The target was a bacterial response regulator, a member of the protein family that relays signals in two-component systems. Its sequence: MAHLLIADDDADLLDTLSEALIFYGHTVTRAKNGFEALDIFRTRQPALAIIDVEMPGMTGLELTRTLKQENPDFPVILITGFSHLYRPEEIFQLDIEAFLRKPLNLKELAEIVEQVLARRR

The site lay toward the target's C-terminus. It included short helical stretches carrying S83, H84, P88, E89, I91, F92 and Q93, loop residues Y86 and D95 to E97, a strand from A98 to R101, and R119 on a further helix.

The binder was a helical minibinder of 64 residues that met this site mainly through helices 1 and 4. Its starting sequence: SDEFLIEQYNLYKKVKREAPEKLEEALKSPEELRKIFEEAKGGPLDLSEEQMEEFYEVFKRVKQ

This is the structural model for those sequences.
């Protein structure tokens, strides 16, 4: 059981991910963009964030970088579609817990979330 | 490309978590890096020697 932040500009996916993680026993706060996610991070102090890379304005990479500057130990799981080209250094330097490709296996996502949280208790 | 990066990152995190001493050994050469990551995956990496050398250079920079 933990409070999770999910950041994604795809409202249907945001709802689907939120419902799945709530089913697995977590509480979820949703963000539709990086600025909302940053505000939630600062005011609600979630235990972990699941962040979509492809968001307009502030990307998931920029958001993660900002979160890690404020809390280097904050656990992040990045999710991505196939339409973005990444430089390996960008990903490796973020020190995220996992990097996942869409479409997501929701049971696998929930298991990864639980593993990350368990390692930190 | 994107699939390769995703797989390599998750394998890196797996090795770092489960056998961090092997990351030091992987710094010795692209061949050691391939061997260690193939052991962690449980199968072959689908990377050319050139791709493996490029990944090795990234790995060295990150590991510092």
């Amino acid at each position: 059981m933990a409070h999770l932040l999910i950041a994604d500009d795809d409202a249907d996916l945001l709802d689907t991910l939120s419902e799945a993680l709530i089913f697995y026993g977590h509480t979820v706060t949703r963000a539709k963009n990086g600025f909302e996610a940053l505000d939630i991070f600062r005011t609600r102090q979630p235990a972990l964030a699941i962040i979509d890379v492809e968001m307009p304005g502030m990307t998931g990479l920029e958001l993660t970088r900002t979160l890690k500057q404020e809390n280097p130990d904050f656990p992040v799981i990045l999710i991505t579609g196939f339409s973005h080209l990444y430089r390996p250094e960008e990903i490796f330097q973020l020190d995220i817990e996992a990097f996942l490709r869409k479409p997501l296996n929701l049971k696998e996502l929930a298991e990864i979330v639980e593993q990350v949280l368990a390692r930190r208790r | 490309s994107d699939e390769f990066l995703i797989e390599q990152y998750n394998l890196y995190k797996k090795v770092k978590r489960e056998a961090p001493e092997k990351l030091e050994e992987a710094l010795k050469s692209p061949e050691e890096l391939r061997k260690i990551f193939e052991e962690a995956k449980g199968g072959p990496l689908d990377l050319s020697e050139e791709q493996m050398e490029e990944f090795y250079e990234v790995f060295k920079r990150v590991k510092q």

All structures and binding effects below were predicted from computer-generated interfaces, not measured.

The first variant combined Y9F and Y12W in helix 1. Binder Y9 had rested against target I91, F92 and I96 and hydrogen-bonded to the I96 backbone, while Y12 had touched F92. The variant was predicted to underperform the starting design, which was kept. It could not be placed reliably on the target, and the effects of removing a hydroxyl and enlarging a ring could not be separated here.

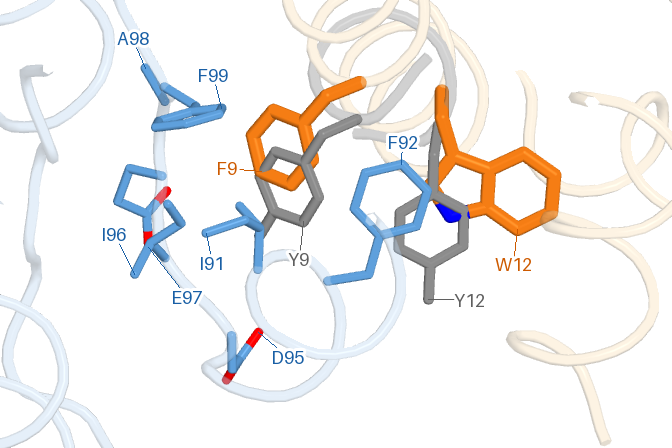
Y9F and Y12W near target I91, F92, I96 and F99, with old side chains in gray, new ones in orange and target residues in blue. The close-ups each come from a single predicted structure, whose polar contacts are dashed; the description keeps to bonds found in a majority of the models.

Next came K16F, farther along helix 1, where the lysine had formed a salt bridge with target D95. The predicted effect on binding was neutral, and the replacement was not kept. F16 found no lasting partner. The bridge was probably dispensable, perhaps because binder K13 also paired with D95.

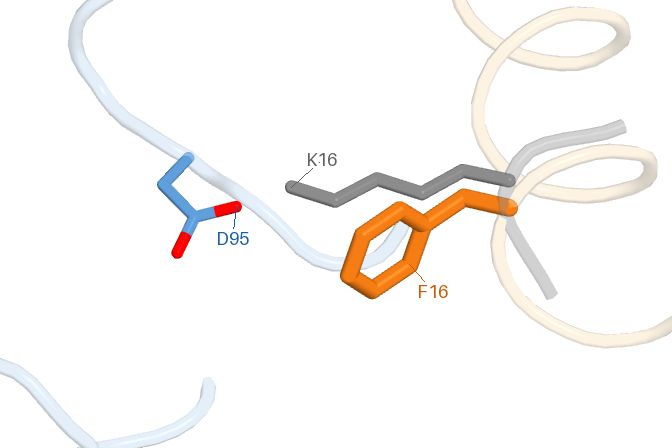
K16F beside target D95.

Y9M put a flexible side chain in place of the tyrosine that touched target I91, F92 and I96. In the model, this variant engaged the target less strongly than the starting design and was dropped. No dependable bound arrangement emerged. Methionine is hydrophobic, but it lacks both the flat ring and the hydroxyl, and either loss could have mattered.

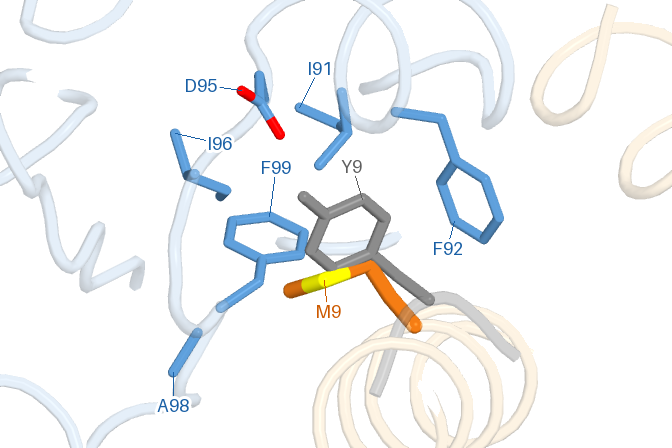
Y9M near target I91, F92, I96 and F99.

Y9F was then tested alone, keeping the ring at the same target residues and removing only the hydroxyl. The binder was expected to hold the target more loosely, so Y9 stayed. Its placement was again uncertain. This comparison pointed to the hydrogen bond with the I96 backbone: a backbone polar group covered by a hydrophobic surface generally needs a partner.

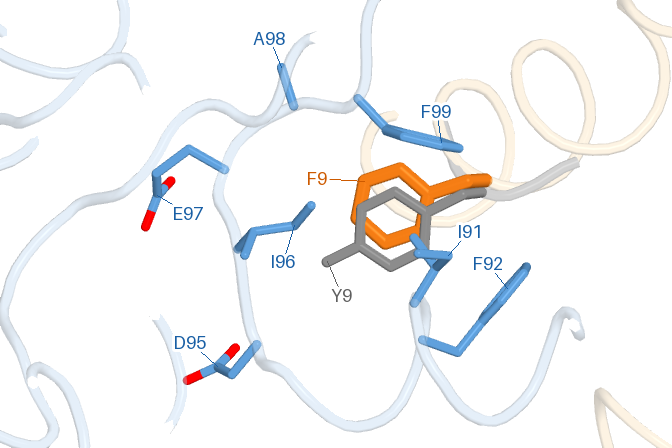
Y9F near target I91, F92, I96 and F99.

L5V shortened a helix 1 side chain that had lain against target Y86, P88, F92 and F99. Predicted binding dropped, and the leucine was retained. The model gave no trustworthy pose. Valine may have been too short to fill this hydrophobic patch, and it also favors helices less than leucine does.

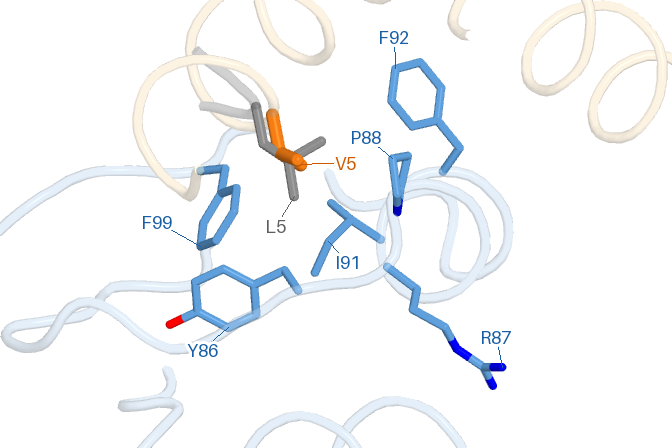
L5V near target Y86, P88, F92 and F99.

K63F replaced a lysine at the end of helix 4 that had no regular contact with the target. The variant was predicted to match the starting design and was set aside. The phenylalanine found no partner either, presumably because it sat too far from the site.

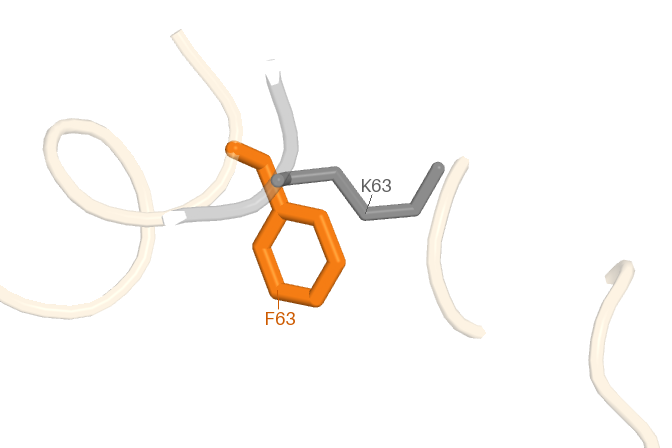
K63F, with no target residue close enough to be drawn.

D2H and I6V were introduced together. Binder D2, in the N-terminal loop, had touched target Y86, and I6, in helix 1, had touched F99 and R101. The pair was computed to stabilize binding, and this variant became the best design so far. H2 now lay against target H84, while V6 kept the F99 contact. Removing a charge or trimming a side chain may have eased the fit, but neither replacement could be credited alone.

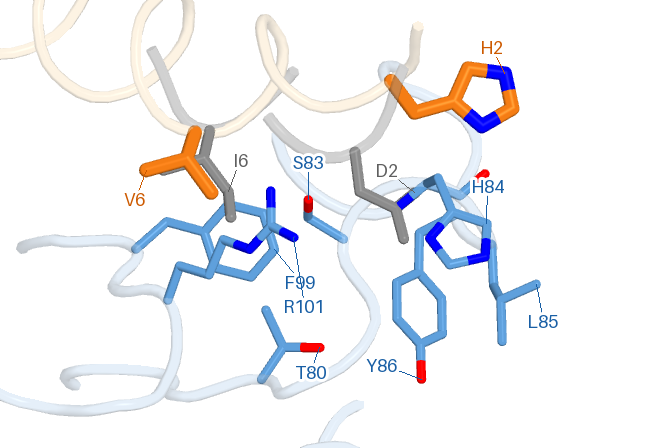
D2H and I6V near target H84, Y86, F99 and R101.

Y9F was tried in this new background, where the tyrosine touched target F99 as well as I91, F92 and I96 and still bonded to the I96 backbone. The variant was predicted to engage the target far less strongly than the best design so far, and was rejected. It had no reliable pose, again suggesting that the ring could not do the job without its hydroxyl.

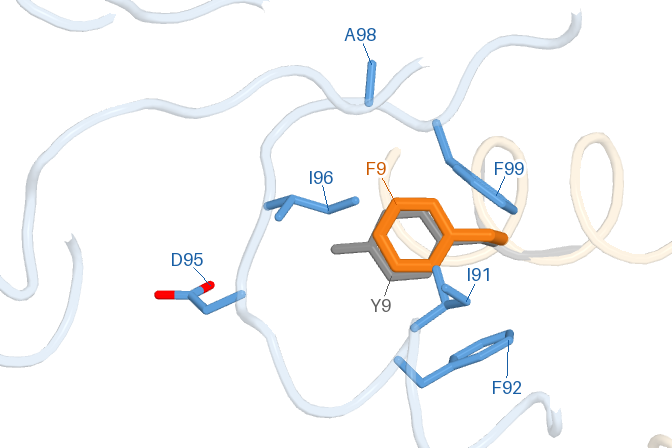
Y9F in the H2/V6 background, near target I91, F92, I96 and F99.

L5E placed an acid where leucine had been surrounded by target Y86, P88, I91, F92 and F99. The modelled hold was looser than that of the best design so far, and the replacement was discarded. The binder's position was unresolved. Burying a carboxylate among hydrophobic groups, with no countercharge, would be expected to cost a good deal.

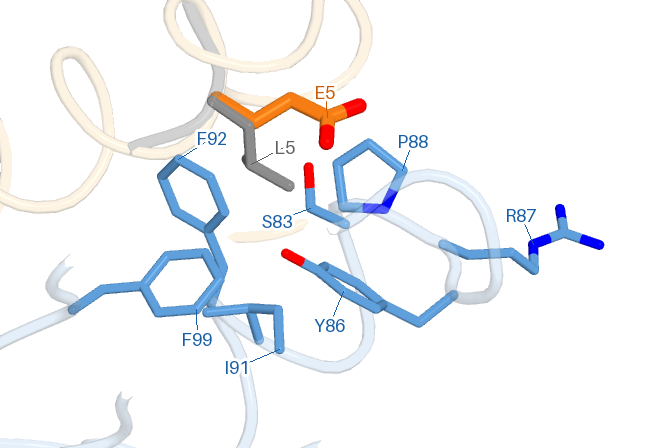
L5E near target Y86, P88, I91, F92 and F99.

L5I exchanged the same leucine, with the same five neighbors, for its isomer. Predicted binding rose, and the variant became the best design so far. I5 itself kept steady contact only with target P88. However, binder H2 left H84 and gained a hydrogen bond to the Y86 backbone, while binder E3 gained a hydrogen bond to S83 and a contact with H84. Isoleucine probably reseated the start of helix 1 while preserving the hydrophobic bulk that valine and glutamate lacked.

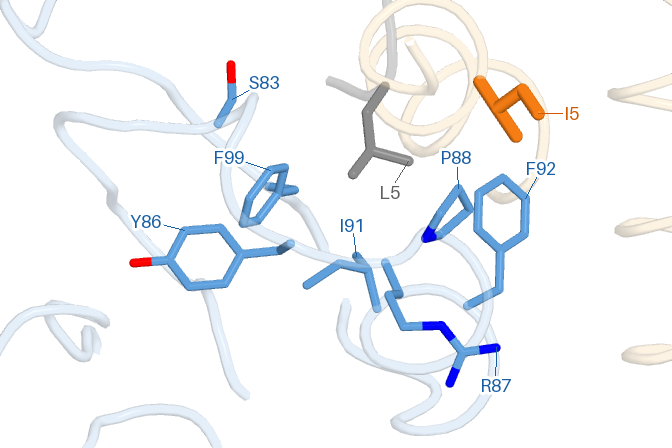
L5I near target S83, Y86, P88 and F92.

K16F was revisited in the updated binder, again removing the salt bridge to target D95. It was predicted to match the best design so far and was not adopted. As before, the ring made no persistent contact, which supported a minor role for this position.

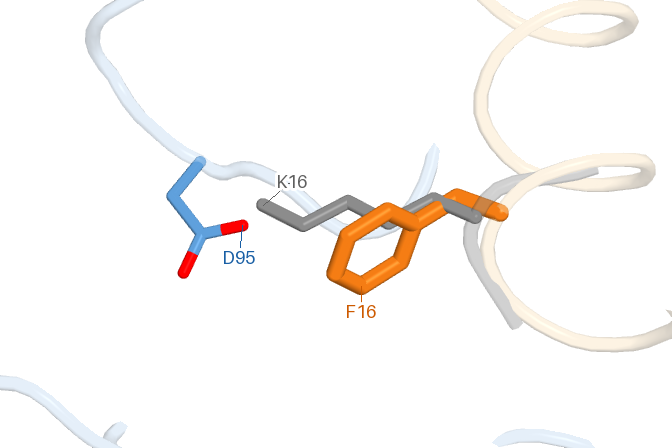
K16F in the I5 background, beside target D95.

V6I restored the original residue where valine now touched target P88 and F99. The computed effect was neutral, so V6 remained. I6 reached F82, Y86 and I91 as well, and binder E3 met F82. Meanwhile, the H2 bond to Y86 and the E3 contacts with S83 and H84 disappeared. The extra packing seems to have been offset by these losses.

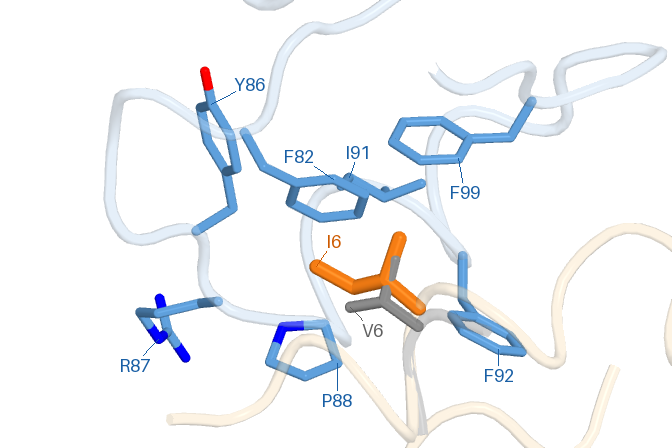
V6I near target F82, Y86, P88, I91 and F99.

H2E replaced a histidine that by then hydrogen-bonded to the backbone of target H84 and Y86 and leaned on P88. The variant was predicted to engage the target far less strongly than the best design so far, and H2 was kept. No convincing pose was found. Glutamate's side chain cannot donate hydrogen bonds to backbone carbonyls, which may explain the loss. Aspartate had occupied this position at the start, so any penalty for an acid may have depended on the background.

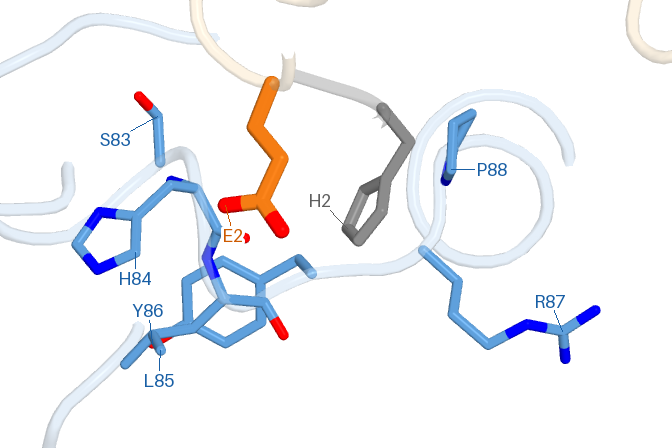
H2E, laid onto the earlier design's pose, near target H84, Y86 and P88.

E3A truncated a helix 1 glutamate that had hydrogen-bonded to target S83, touched H84 and formed a salt bridge with R101. The binder was expected to hold on far more loosely, and the variant was dropped. A3 only grazed F82 and R101. Also lost were the H2 bond to Y86, the V6 contact with P88 and a salt bridge from binder E7 to R101. E3 therefore appeared to anchor this whole end of the helix.

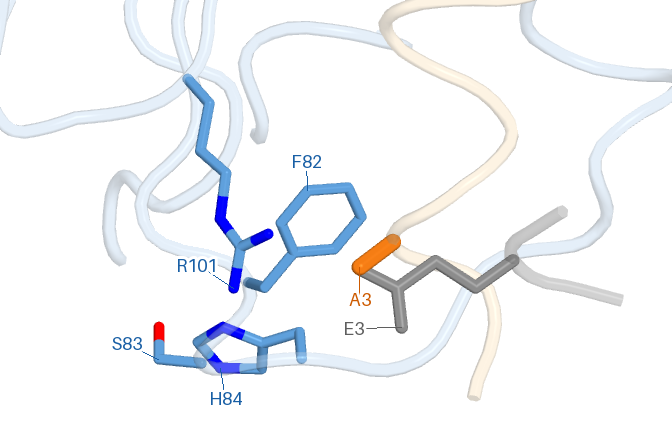
E3A near target F82, S83, H84 and R101.

F59L changed a helix 4 residue that had made no consistent contact with the target. Predicted binding rose sharply, and this variant became the best design so far. L59 settled against target F92 and binder V62 reached Q93, although H2 lost its bond to Y86. The smaller, more adaptable leucine may have let helix 4 fit more snugly around F92.

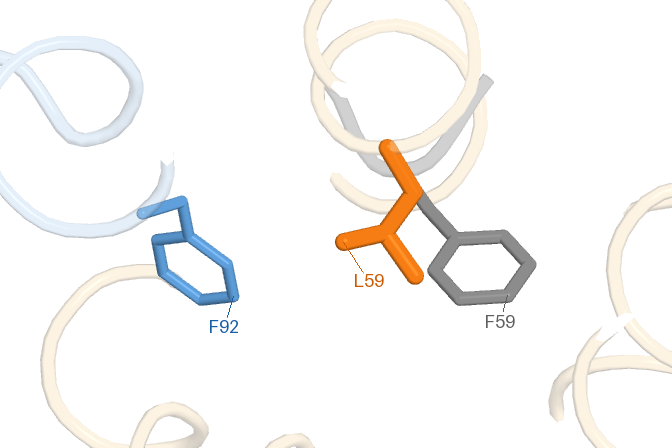
F59L beside target F92.

Q8M replaced a helix 1 glutamine that only brushed target F92. The variant was predicted to underperform the best design so far and was not kept. M8 came no more firmly into contact. Binder I5 shifted from F92 to I91 and F99, H2 touched H84, and E3 lost S83 and H84. The weakened E3 anchor was a possible cause.

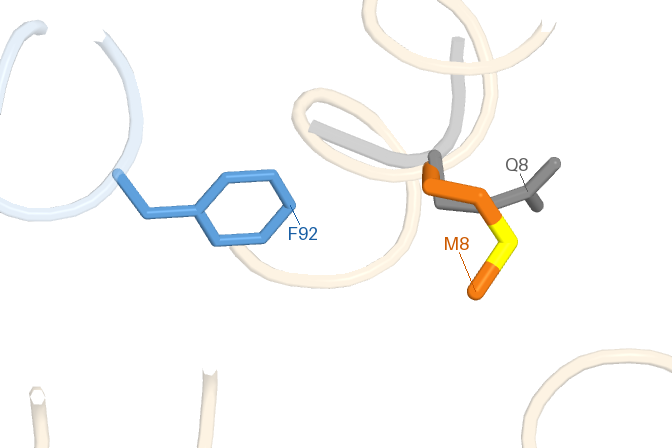
Q8M beside target F92.

Q51E added a charge in helix 4, at a position with no stable target contact. It was computed to be strongly destabilizing for binding, and Q51 was retained. E51 did not engage the target either, yet H2, E3 and I5 shifted just as they had with Q8M. The effect was presumably indirect, and the contacts did not explain its size.

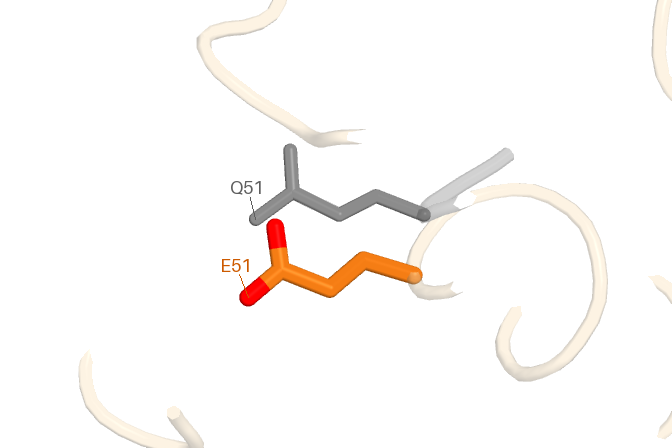
Q51E, with no target residue near enough to be drawn.

L33A shortened a helix 3 residue that lay away from the interface. In the model, the variant engaged the target about as strongly as the best design so far, and it was not adopted. A33 made no contact, but binder L59 lost touch with target F92. That contact alone was thus probably not the whole benefit of F59L.

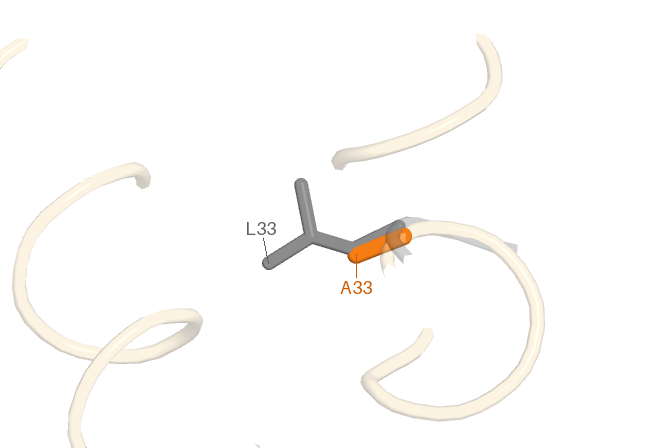
L33A, with no target residue within drawing range.

The best design overall carried D2H, L5I, I6V and F59L. It was predicted to bind far better than the starting design, with a confidently modelled interface. Its sequence: SHEFIVEQYNLYKKVKREAPEKLEEALKSPEELRKIFEEAKGGPLDLSEEQMEEFYEVLKRVKQ

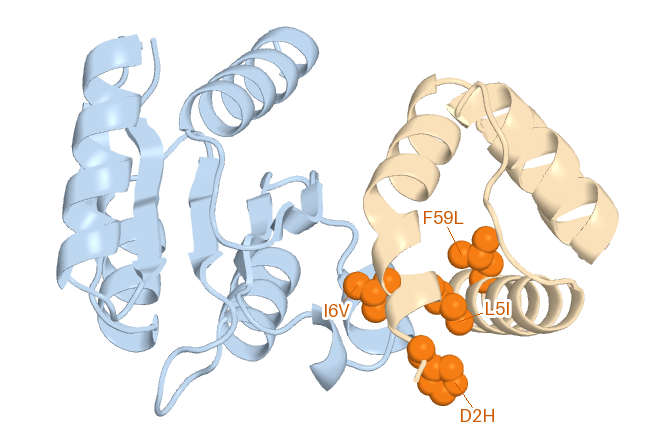
The whole final complex, with the target in pale blue, the binder in pale orange and side chains that differ from the start as orange spheres.

Taken together, the predictions favored a hydrophobic center on target P88, I91, F92 and F99, held in place by polar anchors. The binder did best with tyrosine at position 9, bonding to the target's I96 backbone, glutamate at 3, facing S83 and R101, and histidine rather than glutamate at 2. Isoleucine was preferred at 5 and leucine at 59, while valine and isoleucine served about equally at 6. Binder N10, K13 and R61 supplied further polar contacts, and Y12, F55, V58 and V62 added packing, though none was tested alone.

The predictions argued against removing the Y9 hydroxyl, truncating E3, or making position 5 smaller or acidic. They also disfavored methionine at 8 and glutamate at 51, despite little or no direct contact there. Aromatic rings at 16 and 63 offered no predicted gain.